# Mutating a minibinder against an HNH endonuclease

The starting design is a 63-residue, three-helix minibinder set against an HNH endonuclease from the Terrabacteria group.

Target sequence: MTRVYIQAGLRRVVYKRAGGKCEYCLLQEDDTSFTHHYEHVIPLRHGGATTANNLALACLECNLAKGTDLTTFDPLDGNITRLFSPRTDQWDEHFELKNAMIEGKTAIGRATVYFLRFNDPLRMIQRQALIRIGRYP

Starting binder: NLLEALIALVGTERSTGKFDPGLAKEVLNQIKGKFPDVSDEEFDETLKEADAEVSKMMAERRR

Predicted starting complex, target first:
Amino acid sequence: MTRVYIQAGLRRVVYKRAGGKCEYCLLQEDDTSFTHHYEHVIPLRHGGATTANNLALACLECNLAKGTDLTTFDPLDGNITRLFSPRTDQWDEHFELKNAMIEGKTAIGRATVYFLRFNDPLRMIQRQALIRIGRYP
Amino acid sequence: NLLEALIALVGTERSTGKFDPGLAKEVLNQIKGKFPDVSDEEFDETLKEADAEVSKMMAERRR
């Protein structure tokens, strides 16, 4: 399967806009050995364009967990709910950081926290360490 | 799995350069507690594997 090419200029725009952070969980690329990915917010499979308005910087874990999905369910009420979009949503409207835990404040926030596995214990251990040394968020 | 967790920890420690020995030990103990069925020997062997893998990844990123 051929990877989609994203031009260097477009990558620089997306990276600078994100400030080097995963736009889902806020992890800085410089604080990890894994490189962040340039992901399509609306996947190519679903007709998403390769443009700045449809690209986000994402850490390895969020990129793998999201895959090609746009929706999941709200764990609170079971309704089908779309995932948080870095291009159209405000992070603070949907999430709140409580120590190392990222809590969902809305159906979208809760669904995203659950589906992207923001609070897997090992991810929280990493965040807690980064908080203690003043590097997260 | 344990290897992935240790790669993440070692990678973060090396990338930031700001973990003192006490914090590093504390974080390793937290990870070990999530894998109660892993012996101390297996944990140490896996940590060596993670350290080697992080070294390889960082060498590749120098370019």

Binder helix 1 spans the target loop around D31–F34 and the target helix bearing L122, Q126 and I133. Helix 2 follows that target helix, while helix 3 meets the loop. All structures and binding effects here are computed, not measured.

Below, target residues are marked "target"; all others belong to the binder.

## I7A, V27A and M57K

Problem: What happens with alanines in helices 1 and 2 and a lysine in helix 3?

Solution: Predicted binding is far weaker, with no reliable pose. Originally, I7 rests on target F34, M57 covers target S33 and F34, and V27 grazes target I125 and A129. Lost hydrophobic cover may be responsible, but the mutations cannot be separated here.

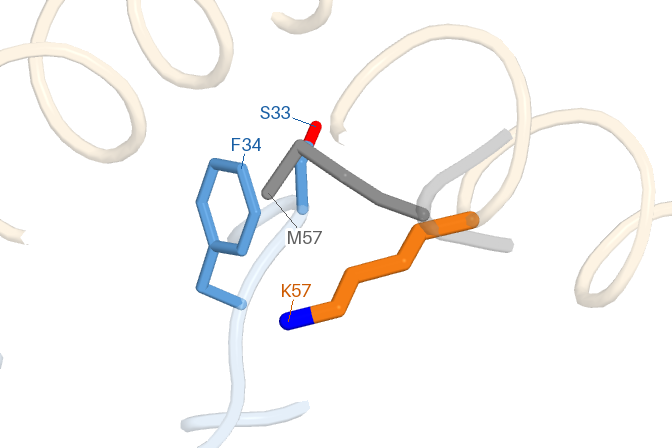
M57K beside target S33 and F34, with the old side chain gray, the new one orange and target residues blue. The close-ups each come from a single predicted structure, whose polar contacts are dashed; the text goes by what most predictions agree on, which may be fewer bonds.

## E4Y

Problem: How does tyrosine compare with glutamate early in helix 1?

Solution: It makes predicted binding much stronger and joins the running best. E4 has no lasting target contact, whereas Y4 lies against target F34, L60 and E61 and hydrogen-bonds to the last. Tyrosine probably suits this mixed patch by offering both a nonpolar ring and a polar hydroxyl.

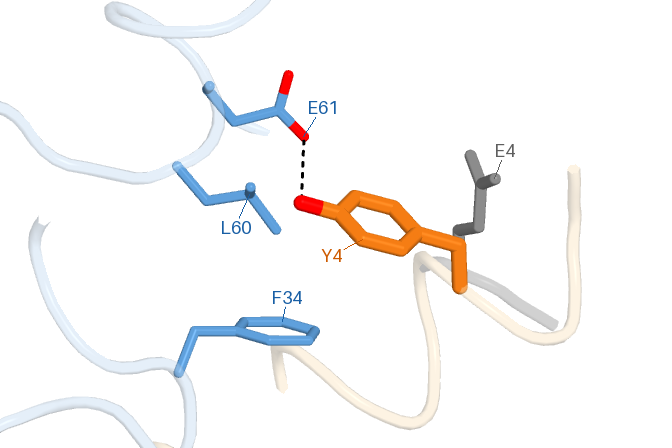
E4Y with target F34, L60 and E61.

## V54A

Problem: What does trimming this helix 3 valine do?

Solution: Predicted binding weakens, so V54 stays. Either side chain only brushes target S33. Elsewhere, contacts shift and L9 leaves target Q126, suggesting that valine supports the interface indirectly.

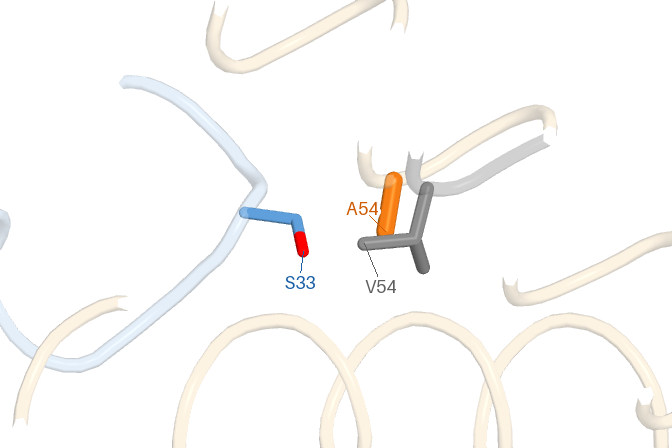
V54A near target S33.

## K18Q

Problem: Does removing a charge from the loop after helix 1 matter?

Solution: Predicted binding is about the same, and K18 remains. Glutamine keeps the contact with target I133 but drops target R135, while L23 leaves target R132. Neither lost contact appears essential.

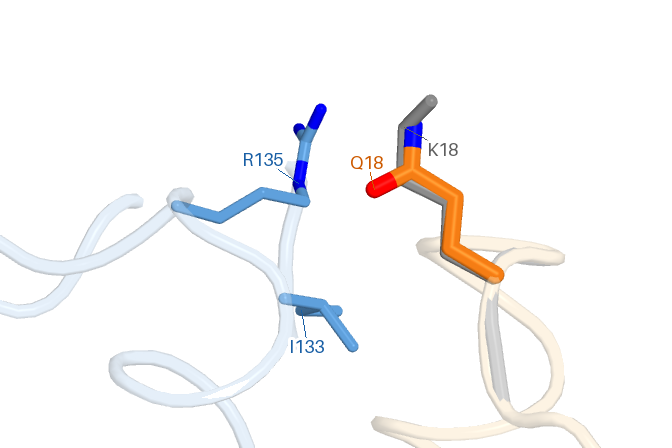
K18Q with target I133 and R135.

## Y4E, G11A and P21E

Problem: What follows from restoring E4, adding a methyl group in helix 1 and replacing a helix 2 proline?

Solution: The variant has far weaker predicted binding and no dependable pose. It gives up the ring that meets target F34, L60 and E61, which probably explains much of the loss, given E4Y. G11 only skims target T32 and S33, and P21 has no steady contact; their mutations' effects remain unresolved.

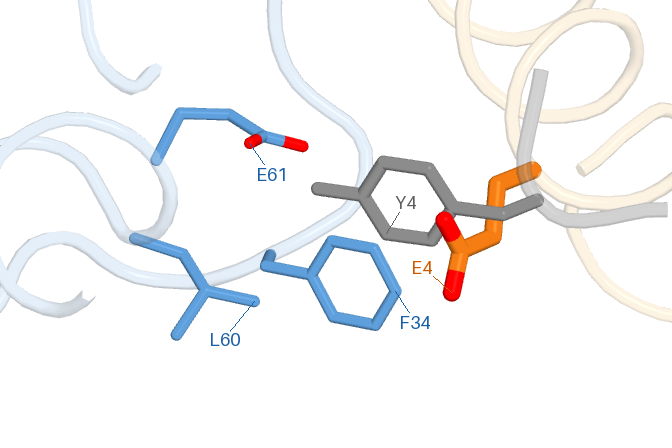
Y4E with target F34, L60 and E61.

## M57K

Problem: How does this helix 3 lysine fare alone?

Solution: Predicted binding hardly changes, and M57 is retained. Lysine loses target S33 but still meets target F34, plausibly through its hydrocarbon stem. This points toward the alanines in the first variant, although that design also lacks Y4.

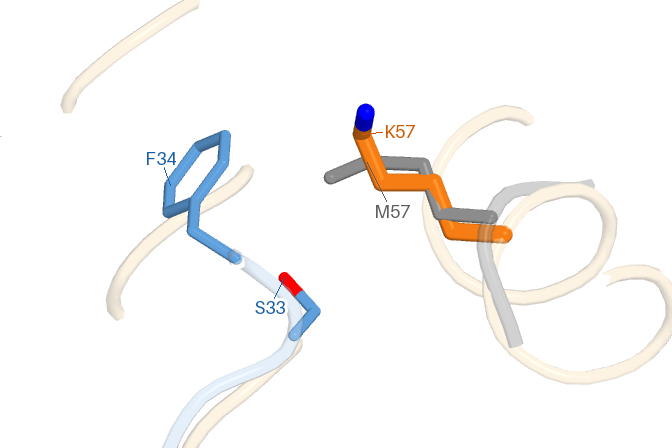
M57K with target S33 and F34.

## E26A

Problem: What if alanine replaces this helix 2 glutamate?

Solution: Predicted binding becomes much weaker. E26 forms a salt bridge with target R132; alanine cannot, and the variant has no trustworthy placement. The charge pair likely helps position helix 2.

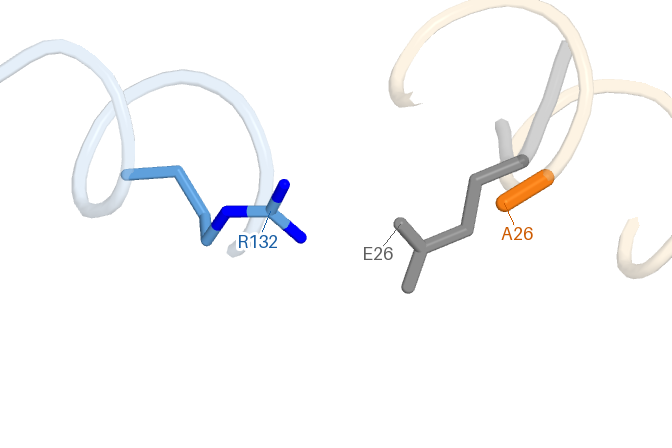
E26A near target R132, with the variant overlaid on the earlier design's pose.

## A8E, F19M and F35M

Problem: What comes of a helix 1 glutamate plus two loop methionines?

Solution: Weaker predicted binding leaves the running best unchanged. Where A8 grazes target F34 and Q126, E8 presses against both and hydrogen-bonds to the target S33 backbone. However, M19 loses target A129, M35 scarcely reaches target L122, and T12 loses its hydrogen bond to target Q126. Such losses may outweigh the gains.

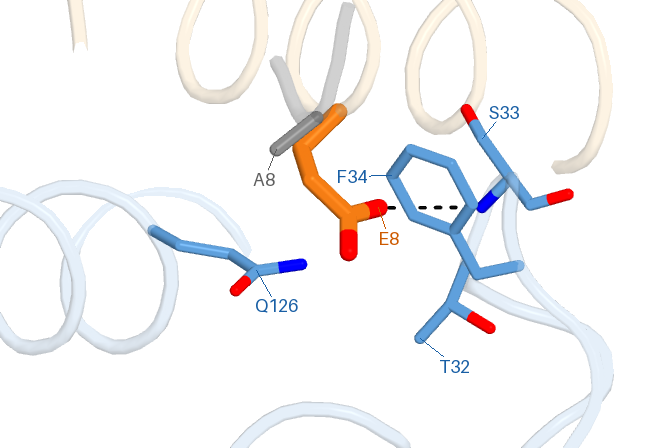
A8E with target T32, S33, F34 and Q126.

## R61K

Problem: Does exchanging one positive residue for another in helix 3 make a difference?

Solution: Predicted binding is far stronger, and K61 joins Y4 in the running best. Arginine makes a salt bridge with target E29 and a hydrogen bond to the target T32 backbone. Lysine gives up the bridge but bonds to the backbones of target E29, T32 and F34. Its compact ammonium group seems to fit this loop's carbonyl oxygens better.

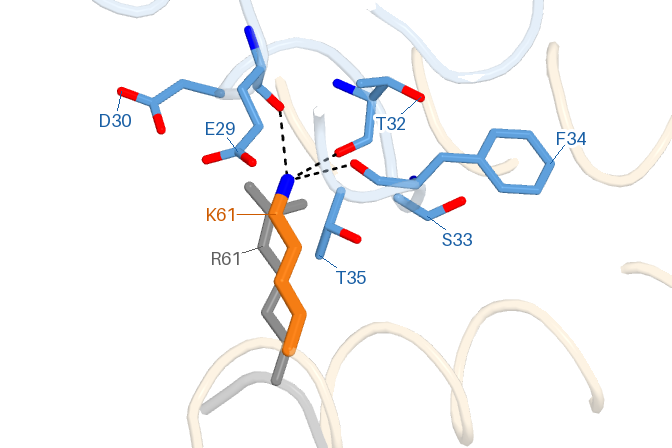
R61K with target E29, D30 and T32–T35.

## T16W, L23W and K61F

Problem: What happens with a new aromatic residue in each helix?

Solution: The result is much weaker predicted binding, without a credible pose. In the running best, T16 contacts target D31 and I133, and L23 contacts target A129 and R132. Tryptophans may crowd these sites, and phenylalanine cannot supply lysine's hydrogen bonds, but no single cause is isolated.

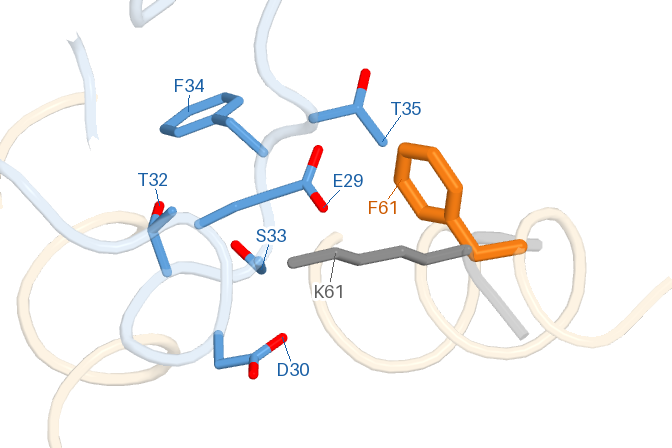
K61F near target E29, D30 and T32–T35, with the variant overlaid on the earlier design's pose.

## I7R

Problem: How does arginine serve in place of this helix 1 isoleucine?

Solution: Predicted binding weakens sharply. Both residues touch target F34, but K61 loses its hydrogen bond to that residue's backbone, and L9 and T12 lose packing against target I125 and Q126, respectively. A long, charged side chain may disturb the surrounding fit.

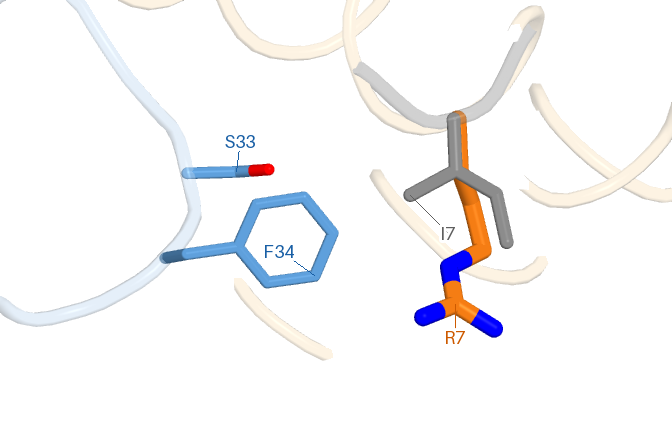
I7R with target S33 and F34.

## I31K

Problem: What does a charge at this helix 2 position do?

Solution: It leaves predicted binding far weaker and the pose uncertain. I31 only grazes target I125 in the running best, so direct contacts explain little. Lysine might disrupt the binder's own hydrophobic packing.

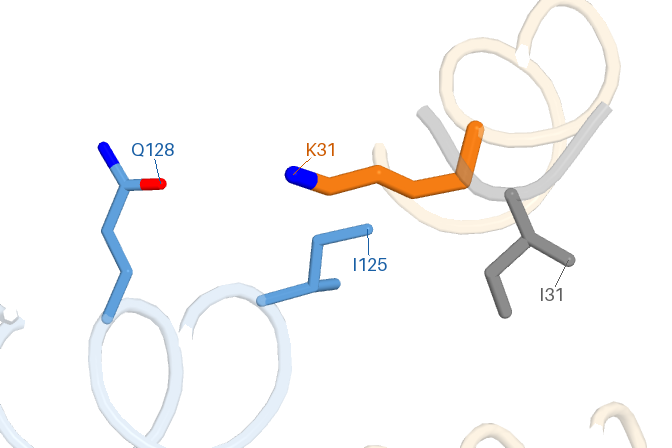
I31K near target I125 and Q128, with the variant overlaid on the earlier design's pose.

## K61Q

Problem: How does a neutral amide compare with this helix 3 lysine?

Solution: Predicted binding is much weaker, and no reliable pose emerges. Glutamine can donate hydrogen bonds, but probably lacks the reach and charge with which lysine engages the backbones of target E29, T32 and F34.

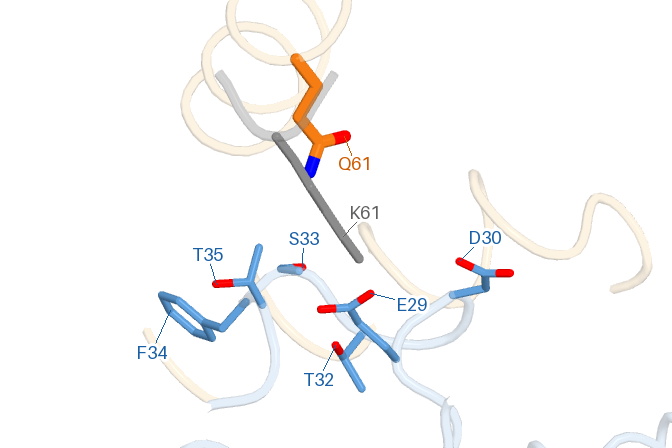
K61Q with target E29, D30 and T32–T35.

## A8M, V27S and M58L

Problem: What results from methionine in helix 1, serine in helix 2 and leucine in helix 3?

Solution: Predicted binding is stronger, and all three enter the running best. M8 settles against target L122 and Q126, and L58 firms up a marginal contact with target S33. S27, like valine, only skims target I125 and A129. Elsewhere, I31 gains packing against target I125, while L9 leaves target I125 and Q126. Better nonpolar packing is a plausible cause, though the credit belongs to the set.

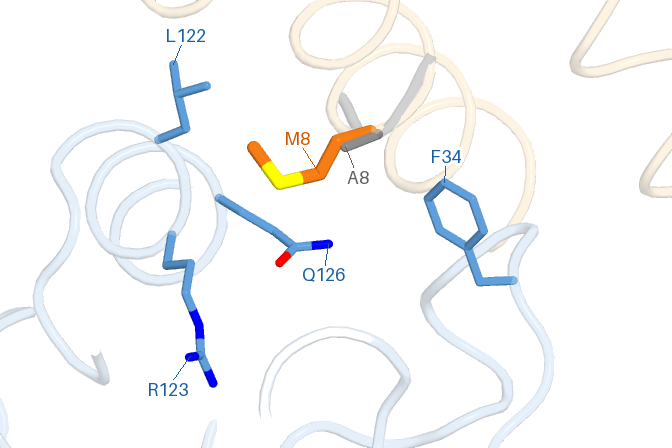
A8M with target F34, L122, R123 and Q126.

## Y4W, F19W and Q30Y

Problem: What do larger, aromatic side chains do in helix 1, the following loop and helix 2?

Solution: They make predicted binding far weaker. W4 keeps the hydrogen bond to target E61 but trades packing there for target L60. W19 loses target I133, and Y30 adds target P121. D20 replaces E26 as the partner of target R132, and T12 loses its bond to the target D31 backbone. The combined bulk may shift the binder unfavorably.

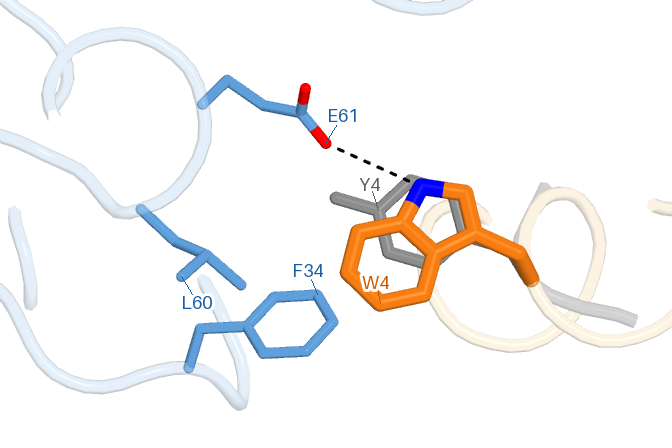
Y4W with target F34, L60 and E61.

## S15A

Problem: What is the effect of removing this helix 1 hydroxyl?

Solution: Predicted binding holds roughly steady, and S15 stays. Alanine loses the hydrogen bond to the target T32 backbone but still nestles against target D31 and T32, so that bond seems dispensable.

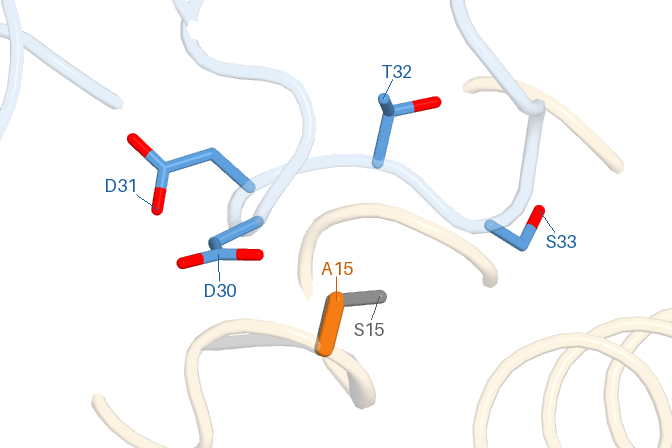
S15A with target D30–S33.

## S15A, Q30E and K34R

Problem: What if that alanine comes with glutamate and arginine in helix 2?

Solution: Predicted binding is essentially unchanged, and the running best stands. A15 again loses serine's hydrogen bond, while E30 and R34 preserve their predecessors' contacts with target I125 and P121, respectively. Their stems may matter more than their tips.

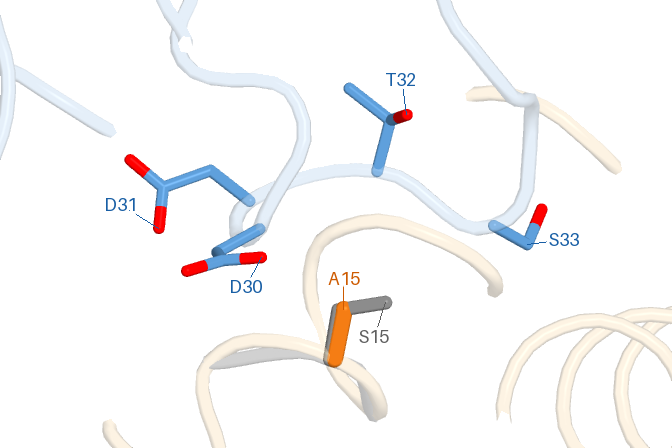
S15A beside target D30, D31, T32 and S33.

## The final design and what this target wants

The best design overall carries E4Y, A8M, V27S, M58L and R61K. Its predicted binding is far stronger than the starting design's, and its interface is modelled with confidence.

Final binder: NLLYALIMLVGTERSTGKFDPGLAKESLNQIKGKFPDVSDEEFDETLKEADAEVSKMLAEKRR

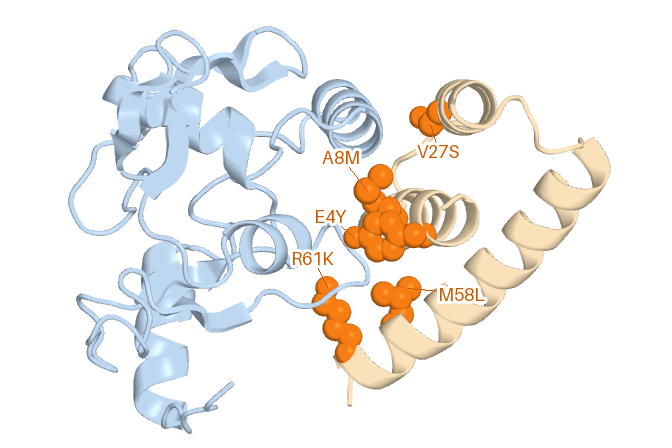
The whole final complex, with the target pale blue, the binder pale orange and side chains that differ from the start as orange spheres.

The predictions most clearly favor tyrosine at binder position 4 against target F34 and E61, lysine at 61 for the target loop's backbone, and glutamate at 26 opposite target R132. They also favor keeping the hydrophobic I7, I31 and V54, and taking M8, S27 and L58 as a set. T12 links the target loop and helix, and F19 covers target A129 and I133, though neither is tested alone.

Positions 15, 18, 30, 34 and 57 tolerate some substitutions that preserve their main packing. The predictions disfavor positive charges at 7 or 31, neutral replacements at 26 or 61, and several bulky aromatics introduced together.